Scientist: How does a nanobody grip a site that mixes exposed leucines with charged and polar groups, spread over helices and a strand? The target is an ArsC family protein from Alphaproteobacteria.

Target sequence: MSMAATMKNNLTIYALKTCDSSKKAISSLRVAGHEVLVVDVRADGVSDDLLASWLALHGADVMINRKSTTWRNFDEATKAESPLALLRAHPTLMKRPVIVDGDHVHVGWGKDVQTAFSI

Starting nanobody: EVQLVESGGGLVQPGGSLTLSCAASGSIASSGLLAWYRQAPGKKRELVAGIYGNGSTAYMDSVKGRFTISRDNAKNSVYLQMNSLRAEDTAVYYCAALRTSDSRMKYYWGQGTLVTVSS

Colleague: It has to cover the greasy surface while finding partners for the polar groups it buries. All the structures and outcomes we discuss come from computation, and none from experiment.

Scientist: What happens with the binder mutations Ala58Asp in CDR2 and Tyr107His in CDR3?

Colleague: The pair comes out ahead in the prediction and becomes the baseline. Asp58 keeps alanine's contact with target Leu84 and adds a hydrogen bond to target Ser82. His107 loses tyrosine's hydrogen bond to target Asp49, and binder Tyr52 loses one to the target backbone. The Ser82 bond plausibly outweighs these losses, though neither mutation is tested alone.

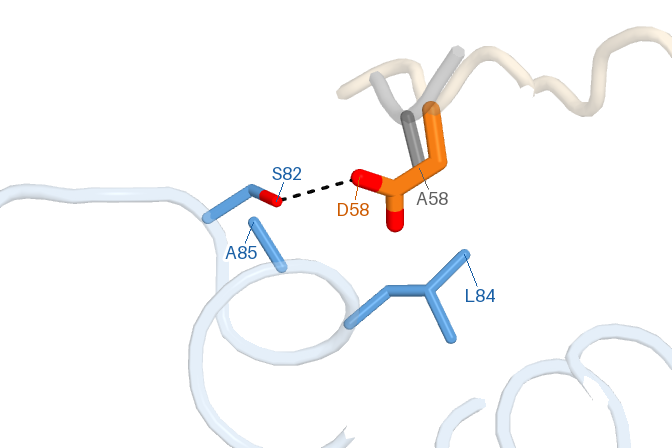
Ala58Asp near target Ser82 and Leu84, with the old side chain gray, the new one orange and target residues blue. These views use one predicted model apiece and draw its polar contacts as dashes; the text follows the consensus of the predictions, so the two can differ.

Scientist: And Asp58Gly?

Colleague: Predicted binding is far weaker, with no reliable placement of the binder. Glycine has no side chain to offer target Ser82 or Leu84, which suggests those contacts matter.

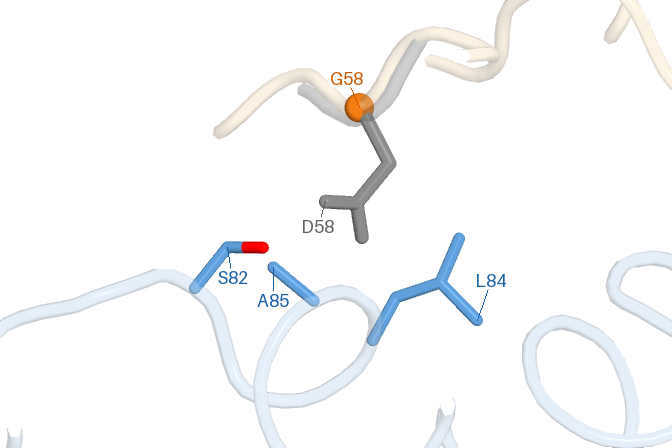
Asp58Gly, overlaid on the baseline pose, near target Ser82 and Leu84.

Scientist: What about Asp58Trp with Ser103Trp in CDR3?

Colleague: This candidate scores far below the baseline, and its pose is uncertain. Trp58 removes the carboxylate that bonds to target Ser82, while Trp103 adds bulk where the binder's backbone pairs with target Val105. Either could be responsible.

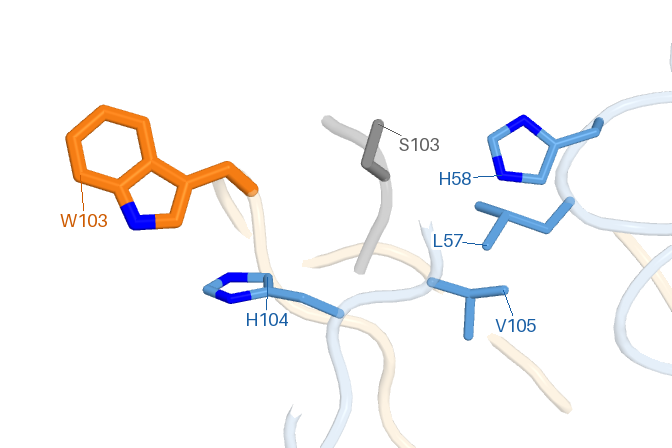
Ser103Trp, overlaid on the baseline pose, near target His104 and Val105.

Scientist: Asp58Arg with Met105His?

Colleague: They are predicted to destabilize the complex greatly, leaving its geometry unresolved. The charge at 58 reverses, and CDR3 loses a flexible methionine lying against target Ser53 and Val105. Their effects cannot be separated.

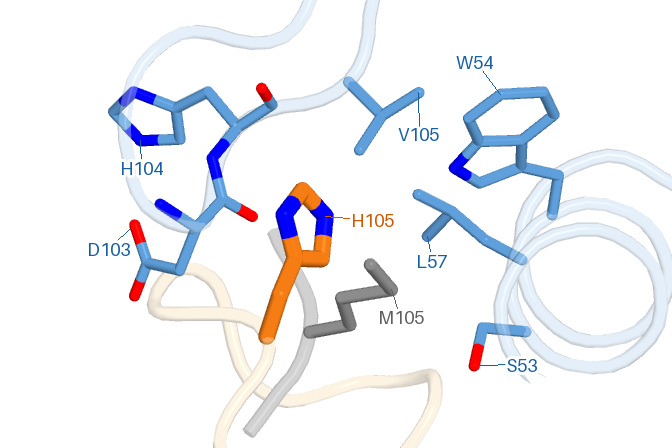
Met105His, overlaid on the baseline pose, near target Ser53 and Val105.

Scientist: How about Gly32Leu in CDR1 with Thr100Ala in CDR3?

Colleague: Together they are predicted to be harmless, but the baseline stays. Leu32 settles against target Ala56 and Leu57, and binder Met105 also reaches Leu57, while Ala100 largely lets go of it. The gains and loss may cancel.

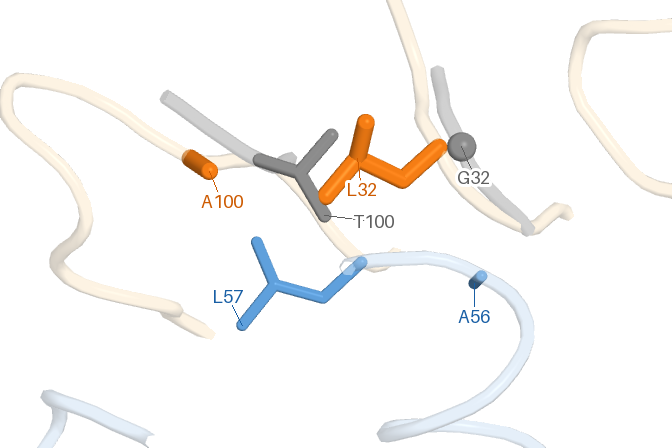
Gly32Leu and Thr100Ala beside target Ala56 and Leu57.

Scientist: Gly32Glu with Asp58Trp?

Colleague: That comes out far behind in the prediction, without a trustworthy pose. Asp58 is again unavailable to target Ser82, and a charge replaces the glycine near target Ala56, so glutamate's own effect is unclear.

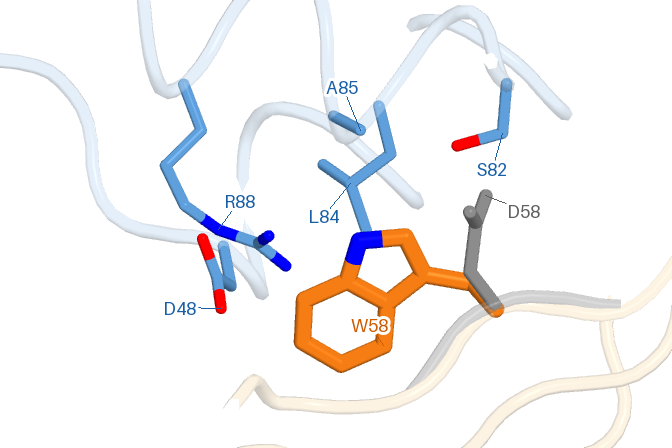
Asp58Trp, overlaid on the baseline pose, near target Ser82, Leu84 and Arg88.

Scientist: What does Met105Arg do alone?

Colleague: It is predicted to be very harmful. The new contacts are uncertain, but methionine's place against target Ser53 and Val105 probably suits a nonpolar chain better than a charge that needs water.

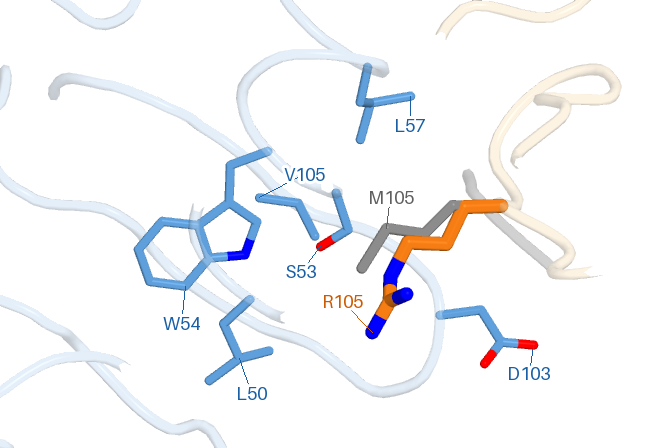
Met105Arg among target Ser53, Trp54, Leu57 and Val105.

Scientist: And Leu33Ile, Ser103Gly and Arg104Lys together?

Colleague: Predicted binding is much weaker, and no dependable pose emerges. In the baseline, CDR1's Leu33 meets target Ala52, while binder Ser103 and Arg104 lie along the target strand. Altered branching, a looser backbone or a shorter basic side chain could each disturb that fit.

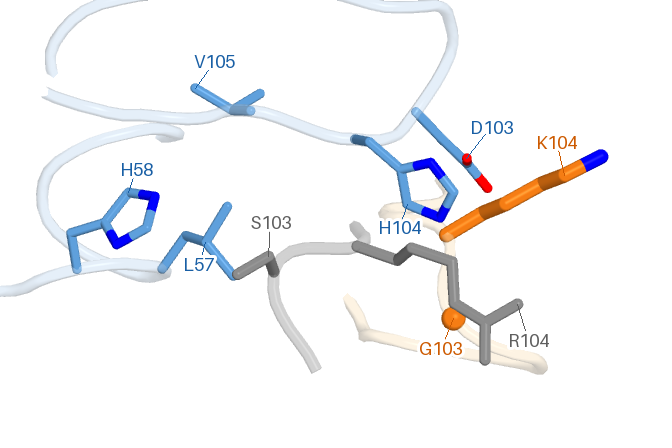
Ser103Gly and Arg104Lys, overlaid on the baseline pose, near target Asp103, His104 and Val105.

Scientist: What of Gly32Asp, Tyr59Asn and Ser103Phe?

Colleague: The candidate scores far below the baseline and cannot be placed with confidence. Gly32 and Tyr59 only graze target Ala56 and Arg88, respectively. Phenylalanine might crowd the backbone pairing with target Val105, but nothing isolates it.

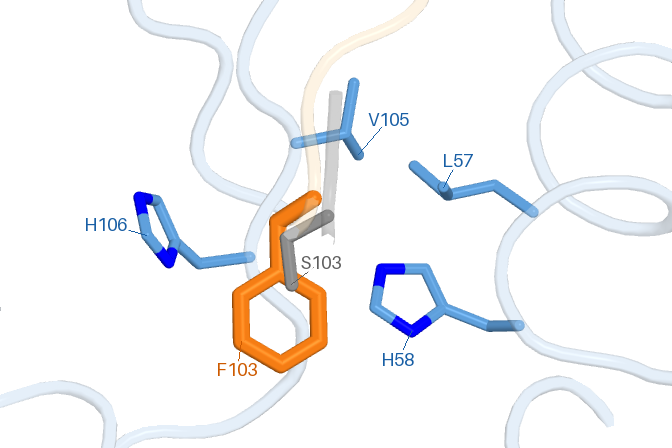
Ser103Phe near target His58, Val105 and His106.

Scientist: Tyr52Thr with Met105Ser?

Colleague: They come out far behind in the prediction, with no settled pose. CDR2's Tyr52 covers target Ala52, Leu55 and Ala56, and Met105 spans target Ser53 and Val105. Small polar replacements probably leave these surfaces uncovered.

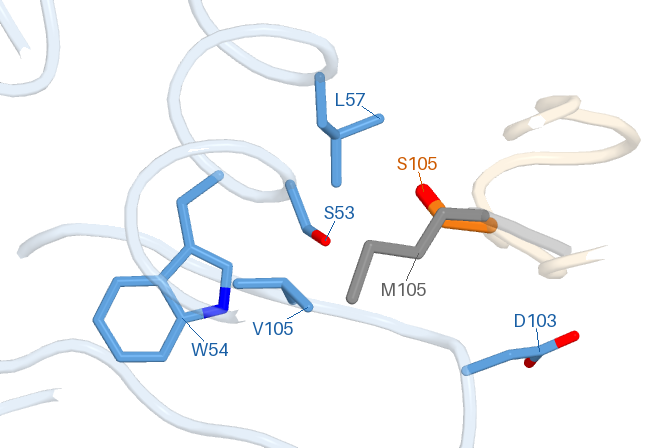
Met105Ser, overlaid on the baseline pose, near target Ser53 and Val105.

Scientist: What about Asp102Gly in CDR3?

Colleague: It is predicted to stabilize the complex and joins the baseline. Neither residue makes much contact, but binder Ser103 gains a hydrogen bond to target His104, and Met105 gains contact with target Leu57. Glycine may let the loop seat its neighbors more closely.

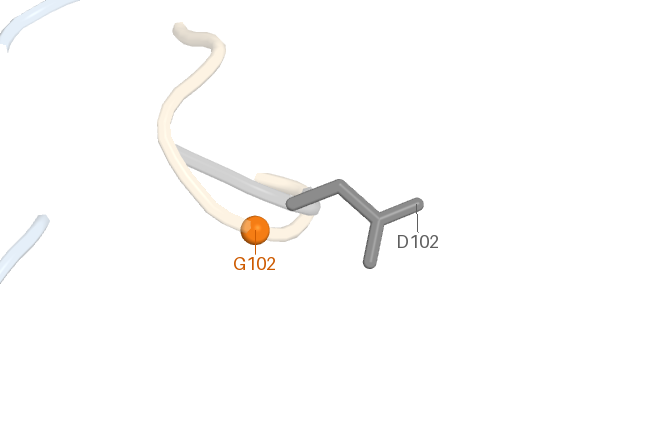
Asp102Gly, with no target residue near enough to draw.

Scientist: And Ser103Met with Arg104His?

Colleague: Predicted binding is weaker. Met103 keeps the backbone pairing and touches target His106, but loses serine's hydrogen bond to target His104. The binder's new histidine stays against the strand without arginine's salt bridge to target Asp103. Packing seems a poor substitute for these polar links.

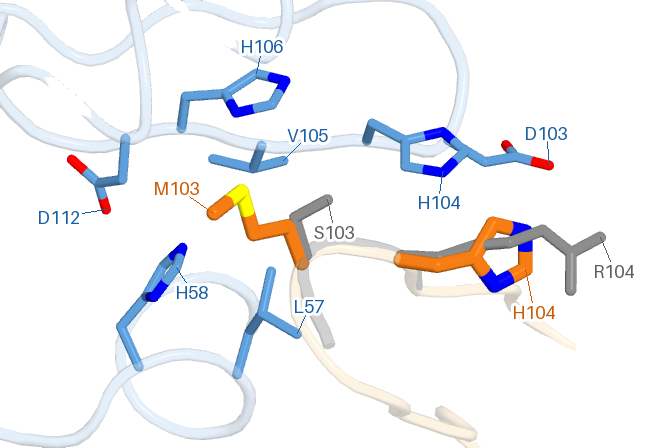
Ser103Met and Arg104His along target Asp103, His104, Val105 and His106.

Scientist: Asp58Ala with Gly102Met?

Colleague: The pair is predicted to be very harmful. Ala58 still meets target Leu84 but cannot bond to Ser82. Met102 only brushes target Leu57, and binder Met105 loses its contact there. Both losses may contribute, and Tyr52's regained hydrogen bond to the target backbone does not compensate.

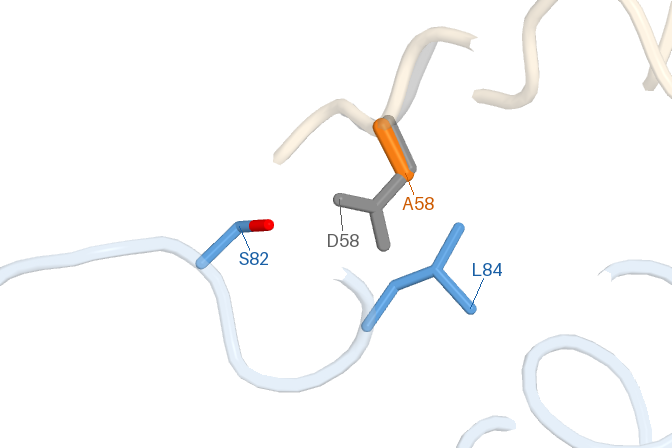
Asp58Ala beside target Ser82 and Leu84.

Scientist: How do Ser31Phe, Arg99Glu and His107Tyr fare?

Colleague: They score above the baseline, and all are kept. His107, which by now hydrogen-bonds to target Ser53, gives way to a larger ring resting against that residue. Positions 31 in CDR1 and 99 in CDR3 make no lasting target contact before or after, so the contacts do not clearly explain the gain.

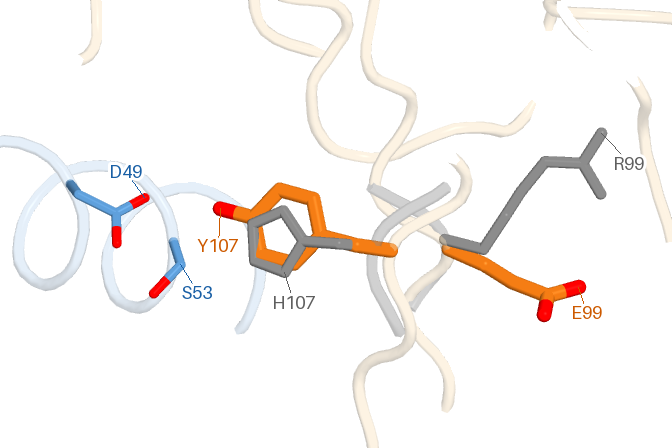
His107Tyr and Arg99Glu with target Asp49 and Ser53.

Scientist: What about Leu33Lys, Tyr59Lys and Arg104Tyr?

Colleague: This candidate comes out far behind in the prediction. Tyr104 lies against target Asp103 and His104 but cannot form arginine's salt bridge. Lys33 meets target Ala56 instead of Ala52, and CDR2's Lys59 finds no lasting partner. Elsewhere, binder Asp61 loses its salt bridge to target Arg88, while binder Leu47 and Tyr52 let go of target Asp48 and Ala52, respectively. The grip seems to loosen broadly, though no single mutation can be blamed.

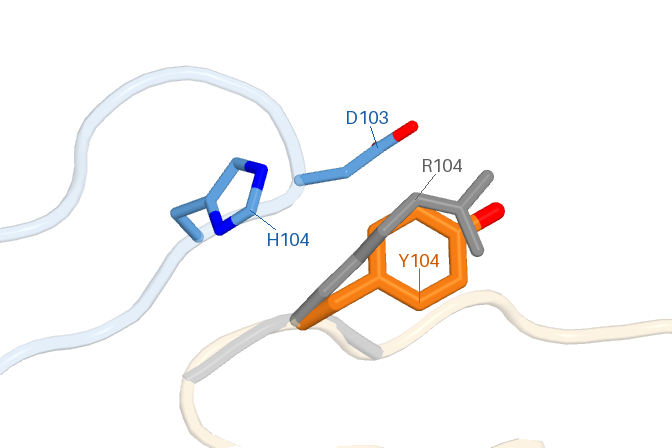
Arg104Tyr beside target Asp103 and His104.

Scientist: And Gly32Ala?

Colleague: Predicted binding is about unchanged, so the baseline keeps glycine. The added methyl meets target Ala56. In the framework, Leu47 gains contact with target Asp49 while Tyr37 loses its hydrogen bond to it, perhaps an even trade.

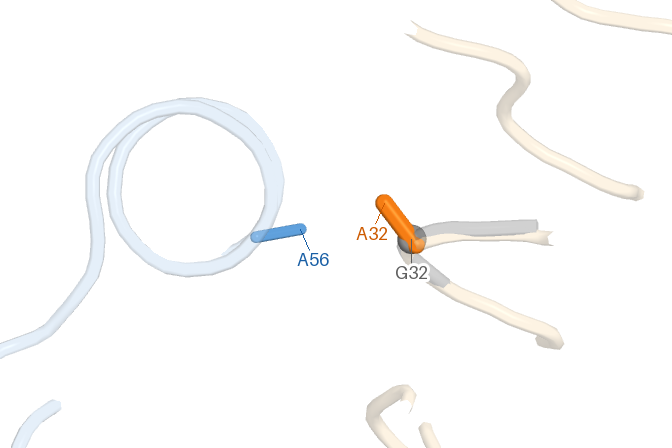
Gly32Ala beside target Ala56.

Scientist: Which candidate is best overall?

Colleague: The one carrying Ser31Phe, Ala58Asp, Arg99Glu and Asp102Gly, with tyrosine back at 107. It comes out far ahead of the start in the prediction, with a confidently modelled interface.

Its sequence: EVQLVESGGGLVQPGGSLTLSCAASGSIASFGLLAWYRQAPGKKRELVAGIYGNGSTDYMDSVKGRFTISRDNAKNSVYLQMNSLRAEDTAVYYCAALETSGSRMKYYWGQGTLVTVSS

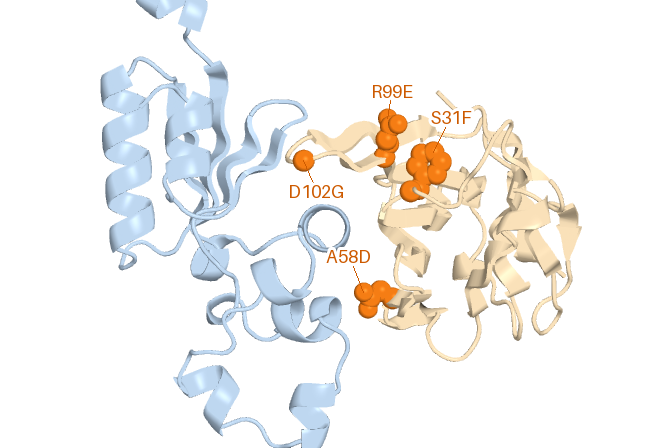
The final complex, with the target pale blue, the binder pale orange and side chains that differ from the start as orange spheres.

Scientist: So what does this target want from a binder?

Colleague: The predictions favor aspartate at 58, bonding to target Ser82 beside Leu84, and flexible, nonpolar methionine at 105, against target Ser53, Leu57 and Val105. Single mutations support both, as well as glycine at 102.

Along the target strand, they favor small, polar Ser103 and an Arg104 that reaches target Asp103, though this evidence comes from combined mutations. Binder Leu33, Tyr52, Leu98, Thr100 and Tyr107 cover the helical surface, while framework Tyr37, Leu47 and Asp61 meet target Asp49, Asp48 and Arg88, respectively.

Position 32 tolerates alanine without benefit. The predictions argue against replacing Asp58, putting charged or polar residues at 105 and, less certainly, adding bulk at 103.